# Designing an antibody Fv against a Haladaptatus DUF7344 protein

The target was a DUF7344 domain-containing protein from Haladaptatus: MSSDSTDLPRTGTNSIGSDDLDTLMELLADHRRRYALYYLRKQESEVEIDELASRIAEWDSDDRERILTELRHKHLPKMEEVGIIERDGDEVRREDTNDPIDRYLDIAGEVEKLP

The starting binder was this Fv: VH: EVQLVQSGPELKKPGASVKVSCKASGYTFTKYFINWVRQAPGQGLEWMGWIDTKKGKPTYADDFKGRFVFSLDTSVSTAYLQISSLKAEDTAVYYCERENGLGNWGQGTLVTVSS VL: DIQVTQSPSSLSASVGDRVTITCITSTDVSDLINWYQQKPGKVPKLLISGADDLAPGVPSRFSGSGSGTDFTLTISSLQPEDVATYYCLQLSSDITTFGQGTKVEIK

Predicted structure:
């Protein structure tokens, strides 16, 4: 139930439907969600939401406390709803997702000059 | 199906105590915080605070610091609200709600404080 | 403390009317506003998250807009089943705050 994905395939299919792609693009349309995913995909274990906010703040010119509040109430719920992350109390982890999201993140990361 | 089932209605005298339970099912209890929300008769919703279900750490809104105590029993996936030194103005329906806001509310517990 | 003020406190409208409910916050809350519907005798139900994201299963006649301090919930064509009290909730800090509610009735 915590990872009950709505629209995204969970395994590496070679294609996805247009509705699933629209969901993916909407998710990636916010730079703080992208920044969160850049960091999380490099982690082997759960990350404190406080730590995630601090890392995003290094790449963003906004206040850490504002980023923390947005993560908790806006970004993490959206990301969890589609199954790309899993919450565990005040910790978060990237879920294993289909291949397309990582390819889009690779391209976005190159364009944004982020790791 | 996520469910939050609350204990039954309570009739109490001023000065007594009450403990409302909120039993969660259909998900891993420690993955989401539990909110508590009050609604006095004929009045609006008031957010009382939340409890971190993994760490057991409560956060209270200012008006609810003192006589209101959130607690847990994770072995039975249950959150508790205890109200001590009951006053007539504590008469209300008390709701628990799962943090992510996806419409996972308990059915409410009416606490009536009357001489 | 972040103040949240809804207007109007109540309204009465005919089936098919466009209904607009406003939520004003005392400080900039970005788009961190949820809207809830509570029908008489029922538990609250999430309608809109993040100011404009319609919750699953909510009819498309409901919409939300706004950013910063001024937010609007719109019912494009009021239906009999929309009789309820509507609440906004600001989520921009560790302490969240409901508006006082707007009661919607049919004439």
């Amino acid at each position: 139930m915590s990872s009950d994905s709505t629209d995204l395939p969970r395994t590496g299919t070679n294609s996805i439907g247009s509705d699933d792609l629209d969901t993916l693009m909407e998710l990636l349309a916010d730079h703080r969600r992208r920044y969160a995913l850049y960091y999380l995909r490099k982690q082997e274990s759960e990350v404190e939401i406080d730590e995630l906010a601090s890392r995003i703040a290094e790449w963003d010119s906004d206040d850490r406390e504002r980023i923390l509040t947005e993560l908790r109430h806006k970004h993490l719920p959206k990301m969890e709803e589609v199954g790309i992350i899993e919450r565990d109390g005040d910790e978060v982890r990237r879920e294993d997702t289909n291949d397309p999201i990582d390819r889009y993140l690779d391209i976005a990361g190159e364009v944004e000059k982020l790791p | 199906e996520v469910q939050l089932v609350q204990s039954g209605p309570e009739l109490k005298k001023p000065g007594a105590s009450v403990k409302v339970s909120c039993k969660a099912s259909g998900y891993t209890f420690t993955k989401y915080f539990i909110n508590w929300v009050r609604q006095a008769p004929g009045q609006g919703l008031e957010w009382m605070g939340w409890i971190d279900t993994k760490k057991g750490k409560p956060t209270y809104a200012d008006d609810f610091k003192g006589r209101f105590v959130f607690s847990l029993d994770t072995s039975v996936s249950t959150a508790y609200l205890q109200i001590s030194s009951l006053k007539a103005e504590d008469t209300a329906v008390y709701y628990c709600e799962r943090e992510n806001g996806l419409g996972n509310w308990g059915q409410g517990t009416l606490v009536t404080v009357s001489s | 403390d972040i103040q949240v003020t809804q207007s109007p406190s109540s309204l009465s409208a005919s089936v098919g009317d466009r209904v607009t409910i406003t939520c004003i916050t005392s400080t900039d809350v970005s788009d961190l506003i949820n809207w809830y519907q509570q029908k008489p005798g029922k538990v609250p139900k999430l309608l809109i998250s993040g100011a404009d994201d319609l919750a699953p299963g909510v009819p498309s006649r409901f919409s939300g807009s706004g950013s910063g301090t001024d937010f609007t919930l719109t019912i494009s064509s009021l239906q009999p089943e929309d009789v309820a009290t509507y609440y906004c909730l600001q989520l921009s800090s560790d302490i969240t705050t409901f508006g006082q509610g707007t009661k919607v009735e049919i004439k």

All structures and binding outcomes here were computed, not measured. HC and LC mark the binder's heavy and light chains, each numbered sequentially.

The target site combined a helical stretch, Glu65 to Glu81, with two strands and their connecting loop, Ile85 to Glu91. It was heavily charged, with Leu68, Leu76, Pro77 and Ile85 offering nonpolar surface. The starting Fv could not be placed reliably on the target. Each step was built on the best design so far, the parent sequence.

## Step 1. HC Tyr27Asn and LC Ser93Asp

The binder with HC Tyr27Asn and LC Ser93Asp was expected to bind less avidly than the parent sequence. Neither design docked convincingly, so no contacts explained the cost of these CDR-H1 and CDR-L3 swaps.

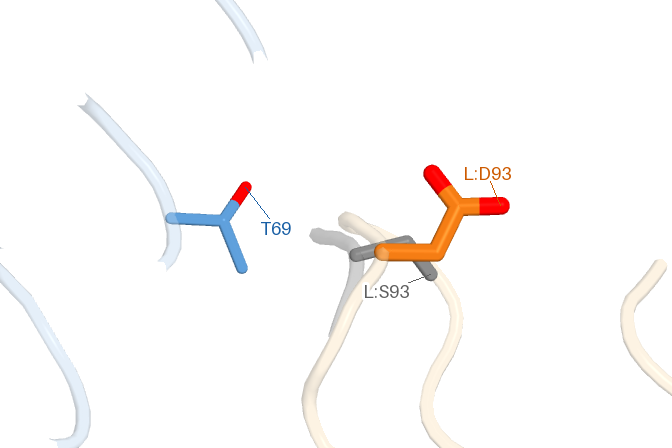
LC Ser93Asp near target Thr69, with the old side chain gray, the new one orange and the target blue. The close-ups each come from a single predicted structure, whose polar contacts are dashed; the text goes by what most predictions agree on, which may be fewer bonds.

## Step 2. HC Phe33Glu and HC Leu102Gly

Predicted binding after HC Phe33Glu and HC Leu102Gly was weaker. The swaps stripped hydrophobic side chains from CDR-H1 and CDR-H3, but there was no dependable complex to show whether that was the cause.

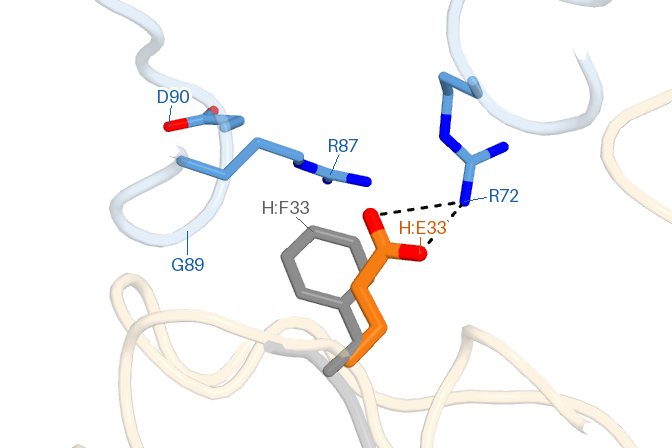
HC Phe33Glu with target Arg72, Arg87, Gly89 and Asp90.

## Step 3. HC Tyr32His and HC Phe33Asn

Relative to the parent sequence, HC Tyr32His with HC Phe33Asn was predicted to bind worse. Two neighbouring CDR-H1 aromatics became smaller and more polar, and the binding geometry remained too uncertain to interpret.

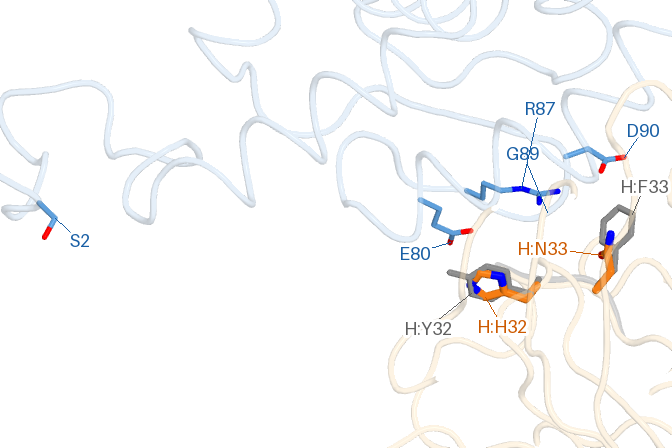
HC Tyr32His and HC Phe33Asn near target Glu80, Arg87 and Asp90.

## Step 4. HC Phe33Tyr and LC Ser92Thr

HC Phe33Tyr with LC Ser92Thr yielded a binder modelled to grip the target more firmly. A well-defined complex emerged, in which HC Tyr33 lay against target Asp90 and hydrogen-bonded to it, while the backbone of LC Thr92, in CDR-L3, bonded to target His73. Tyrosine offers a carboxylate the hydroxyl donor that phenylalanine lacks, a plausible advantage, although neither swap was tested alone. Both were carried forward.

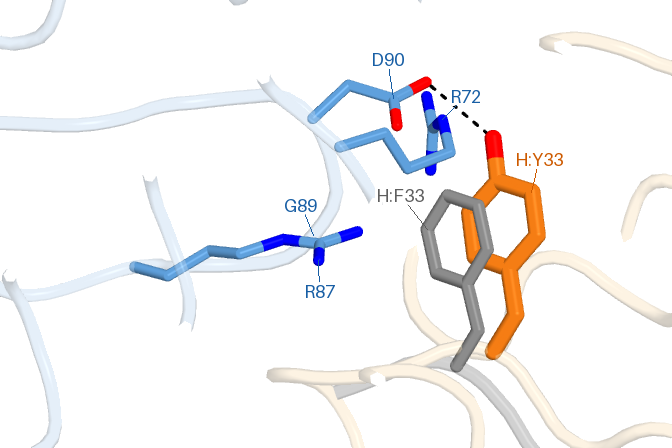
HC Phe33Tyr with target Arg72, Arg87, Gly89 and Asp90.

## Step 5. HC Asp52Leu and HC Glu99Arg

Together, HC Asp52Leu and HC Glu99Arg sharply reduced predicted affinity. In the parent sequence, HC Glu99 of CDR-H3 formed salt bridges with target Arg72 and Arg87, whereas the variant had no reliable placement. An arginine facing two others probably outweighed any relief from removing HC Asp52, in CDR-H2, from beside the like-charged target Asp90.

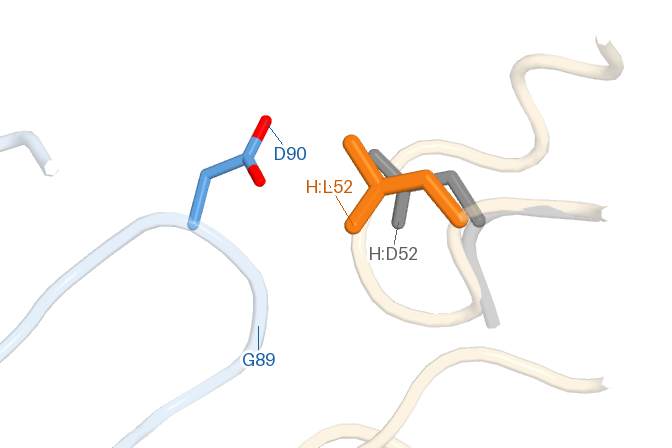
HC Asp52Leu beside target Gly89 and Asp90.

## Step 6. LC Ser30Phe and LC Leu32Phe

Following LC Ser30Phe and LC Leu32Phe, the Fv was predicted to bind far more weakly. In CDR-L1, Ser30 had grazed target Arg66 and Glu70, and Leu32 had rested on target Thr69 and Glu70. Two rings may have crowded this helix, though the new complex was too poorly defined to tell.

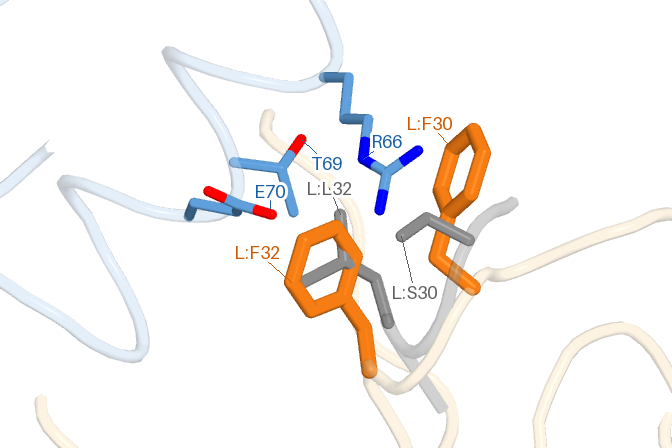
LC Ser30Phe and LC Leu32Phe with target Arg66, Thr69 and Glu70.

## Step 7. HC Tyr33Asp and LC Ser30Tyr

The binder with HC Tyr33Asp and LC Ser30Tyr was expected to bind much less avidly. It no longer docked convincingly. Aspartate replaced the hydrogen-bond partner of target Asp90 with a presumably repulsive charge, while tyrosine added bulk where LC Ser30 had only skimmed the helix.

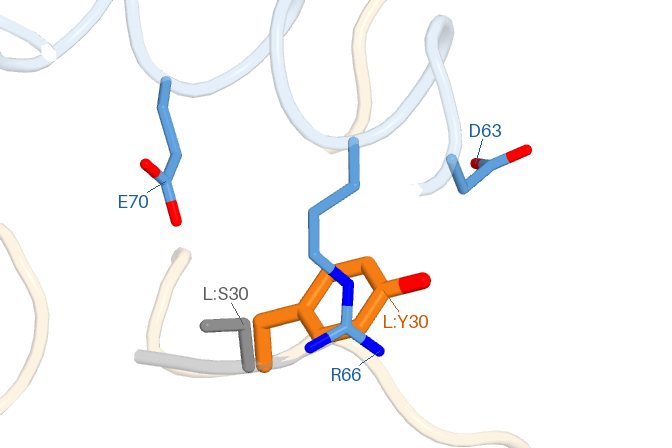
LC Ser30Tyr, laid onto the earlier design's pose, with target Asp63, Arg66 and Glu70.

## Step 8. HC Glu99Asp and LC Thr92Arg

Computed binding after HC Glu99Asp and LC Thr92Arg was weaker, and the orientation became uncertain. Aspartate kept the charge but, one methylene shorter, may have struggled to reach target Arg72 and Arg87. Alternatively, the long LC Arg92 could have disturbed the backbone bond to target His73.

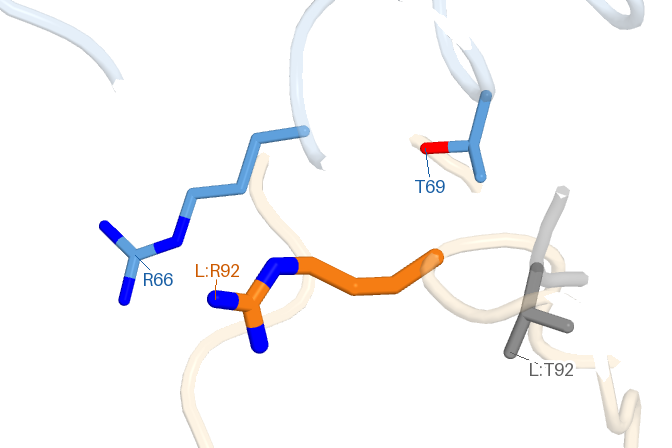
LC Thr92Arg near target Arg66 and Thr69.

## Step 9. HC Glu99His and LC Thr92Tyr

Relative to the parent sequence, HC Glu99His with LC Thr92Tyr was predicted to bind far worse. No trustworthy complex remained. Histidine could not supply the negative charge that had paired with target Arg72 and Arg87, a likely cost, though the larger residue at LC 92 may have contributed.

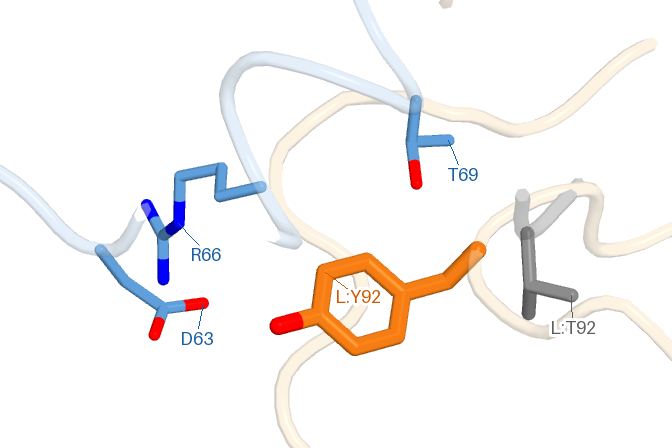
LC Thr92Tyr, laid onto the earlier design's pose, with target Asp63, Arg66 and Thr69.

## Step 10. HC Tyr32His and LC Thr92Glu

HC Tyr32His with LC Thr92Glu yielded a binder modelled to grip much less firmly. HC Tyr32 had leaned on target Glu80 and hydrogen-bonded to it, which the shorter histidine might not manage. Glutamate also added charge where LC Thr92 had bonded to target His73. The variant's own contacts could not be assigned.

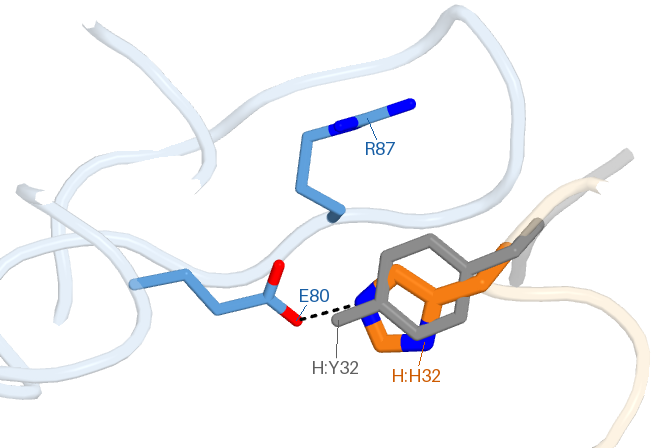
HC Tyr32His with target Glu80 and Arg87.

## Step 11. HC Tyr33Trp and LC Thr92Ile

The combination of HC Tyr33Trp and LC Thr92Ile lowered predicted affinity and left the docking unresolved. Tryptophan kept an aromatic face but lacked the hydroxyl that had engaged target Asp90. Isoleucine kept threonine's branching without its polarity, and either difference could have mattered.

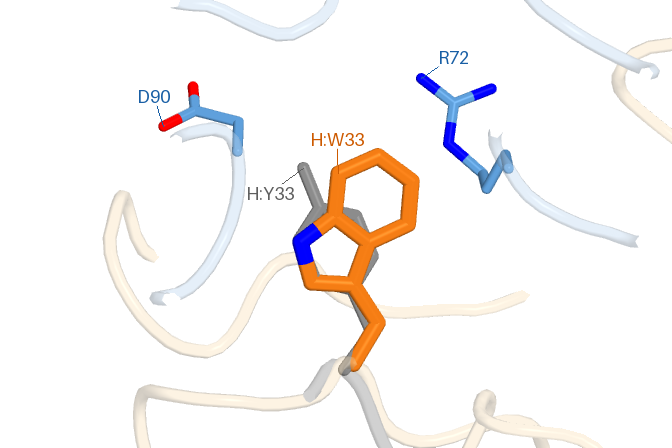
HC Tyr33Trp with target Arg72 and Asp90.

## Step 12. HC Lys31Glu and LC Ser30Arg

Following HC Lys31Glu and LC Ser30Arg, the Fv was expected to bind more weakly. HC Lys31, in CDR-H1, had made salt bridges to target Glu80 and Glu86 and a backbone-to-backbone bond with Gly89. The variant had no clear binding mode, but repulsion was plausible at both positions: glutamate would face those acids, and LC Arg30 would approach target Arg66.

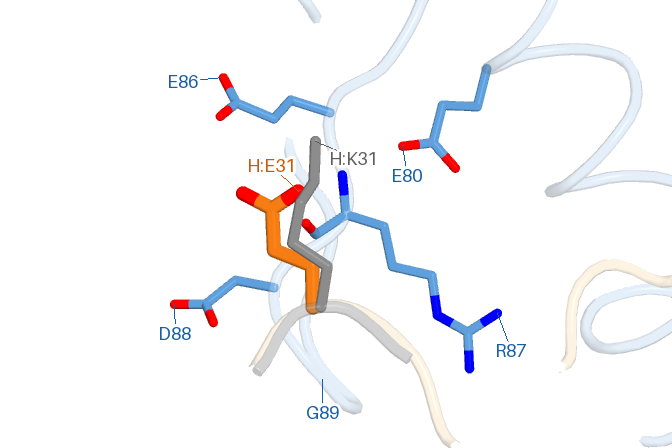
HC Lys31Glu with target Glu80, Glu86, Arg87, Asp88 and Gly89.

## Step 13. HC Asn100Trp and LC Leu32Val

The binder with HC Asn100Trp and LC Leu32Val was expected to bind far more avidly than the parent sequence. HC Asn100, in CDR-H3, had merely brushed target Pro77. Tryptophan spread across target Arg72, Leu76, Pro77, Glu80, Ile85 and Arg87 and hydrogen-bonded to the Arg72 backbone. Its broad ring and NH donor seemed well suited to this partly nonpolar patch between helix and strand.

LC Val32 kept leucine's contacts with target Thr69 and Glu70 and added His73. Nearby, LC Asp31 switched its salt bridge from target Lys74 to Arg66. The backbones of LC Asp28 and HC Lys31 gained bonds to target Arg66 and Arg87, respectively, while HC Lys54 lost its packing against target Asp88 and its bridge to Glu91. The share of each swap could not be separated, and both were kept.

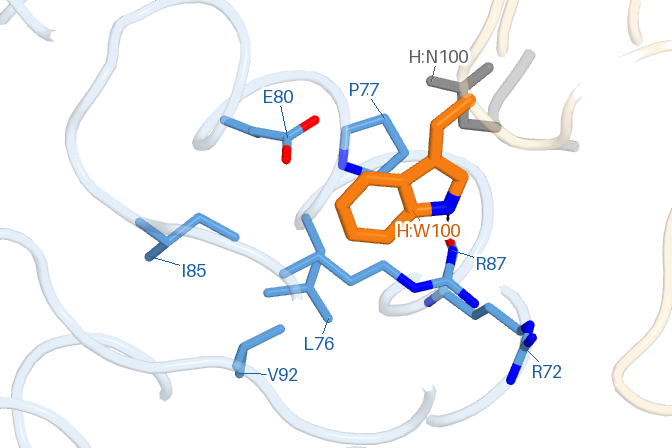
HC Asn100Trp among target Arg72, Leu76, Pro77, Glu80, Ile85 and Arg87.

## Step 14. HC Tyr32Leu and LC Asp31Glu

Predicted binding after HC Tyr32Leu and LC Asp31Glu was much weaker. Leucine still touched target Arg87 but lost tyrosine's packing and hydrogen bond with Glu80. In CDR-L1, glutamate escaped the like charge of target Glu70 but gave up the Arg66 salt bridge. HC Lys31 also lost its bond to target Arg87. HC Lys54 recovered its earlier contacts, apparently too little to compensate.

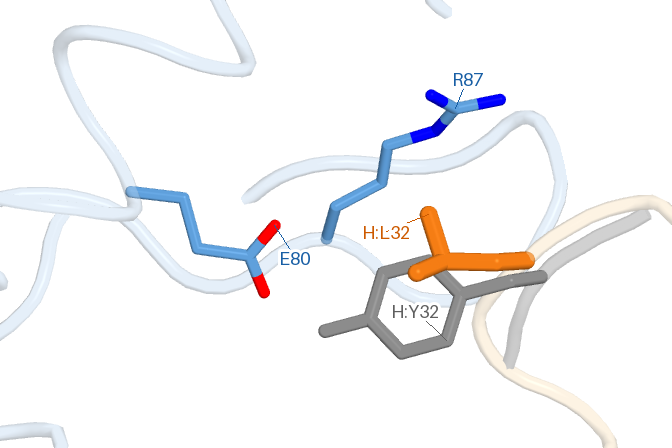
HC Tyr32Leu with target Glu80 and Arg87.

## Step 15. LC Ser30Gly and LC Thr96Ser

Relative to the parent sequence, LC Ser30Gly with LC Thr96Ser was predicted to bind better. The contacts did not clearly explain why: LC 30 stayed at the fringe near target Arg66, and LC 96, in CDR-L3, made no lasting contact before or after. LC Asp31 gained a backbone bond to target Glu70, while LC Asp28 and LC Ser93 lost theirs to target Arg66 and Thr69. Perhaps the smaller residues let the loops resettle. Both swaps were carried forward.

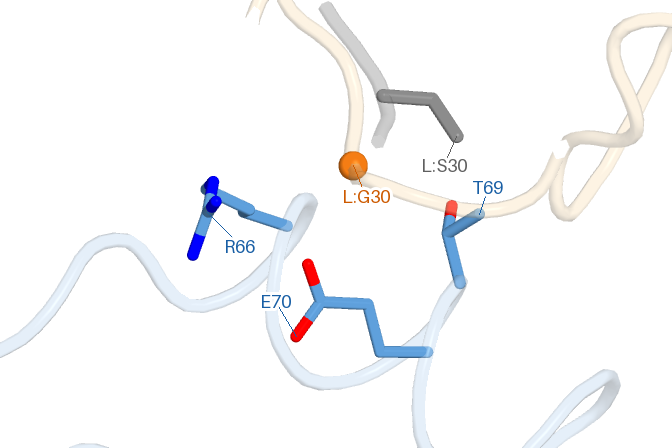
LC Ser30Gly with target Arg66, Thr69 and Glu70.

## Step 16. LC Asp53Arg and LC Thr92Tyr

LC Asp53Arg with LC Thr92Tyr yielded a binder modelled to grip less firmly. Asp53, in CDR-L2, had bridged target Lys74 and Lys78. Arginine lost both bridges and lay against the like-charged Lys78, probably a penalty. LC Tyr92 traded the backbone bond to target His73 for one to Thr69 and rested against Arg66 and Thr69, while LC Asp31 exchanged its bonds to target Arg66 and Glu70 for a bridge to Lys74.

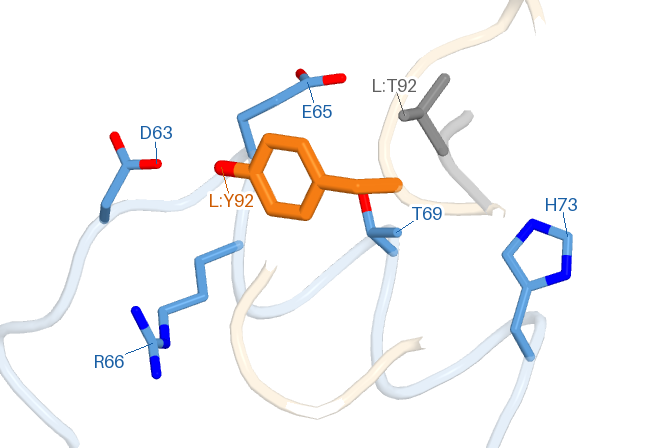
LC Thr92Tyr with target Asp63, Glu65, Arg66, Thr69 and His73.

## The resulting design

The best design came from step 15 and was predicted to bind far better than the start, through a well-defined interface. It carried HC Phe33Tyr and Asn100Trp, with LC Ser30Gly, Leu32Val, Ser92Thr and Thr96Ser.

Its sequence was: VH: EVQLVQSGPELKKPGASVKVSCKASGYTFTKYYINWVRQAPGQGLEWMGWIDTKKGKPTYADDFKGRFVFSLDTSVSTAYLQISSLKAEDTAVYYCEREWGLGNWGQGTLVTVSS VL: DIQVTQSPSSLSASVGDRVTITCITSTDVGDVINWYQQKPGKVPKLLISGADDLAPGVPSRFSGSGSGTDFTLTISSLQPEDVATYYCLQLTSDISTFGQGTKVEIK

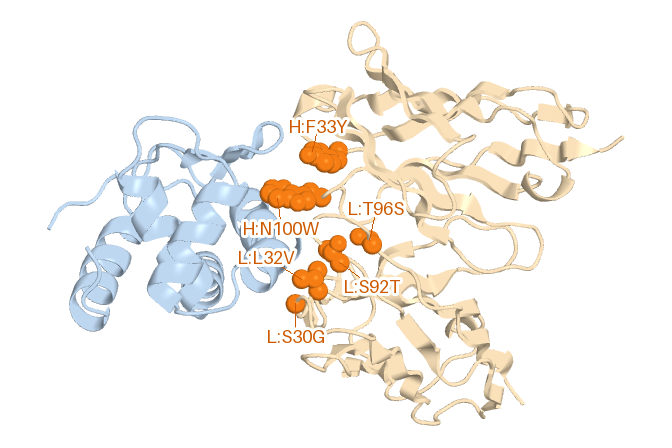
The whole final complex, target pale blue and binder pale orange, with side chains that differ from the start as orange spheres.

## What this target wanted

On the heavy chain, the predictions favored aromatics that also donate hydrogen bonds: HC Trp100 over target Leu76, Pro77 and Ile85, HC Tyr32 at target Glu80, and HC Tyr33 at target Asp90. Around them they favored complementary charges, with HC Glu99 facing target Arg72 and Arg87, HC Lys31 facing Glu86, and LC aspartates 28, 31, 52 and 53 meeting the target's Arg66, Lys74 and Lys78. Along the helix they preferred compact residues, namely LC Gly30, Val32 and Thr92.

The changes to avoid were reversing those charges, altering the reach of HC Glu99 or LC Asp31, replacing either tyrosine, and adding bulk at LC 30, 32 or 92. Because every swap came paired with another, each preference at a single position remained an inference.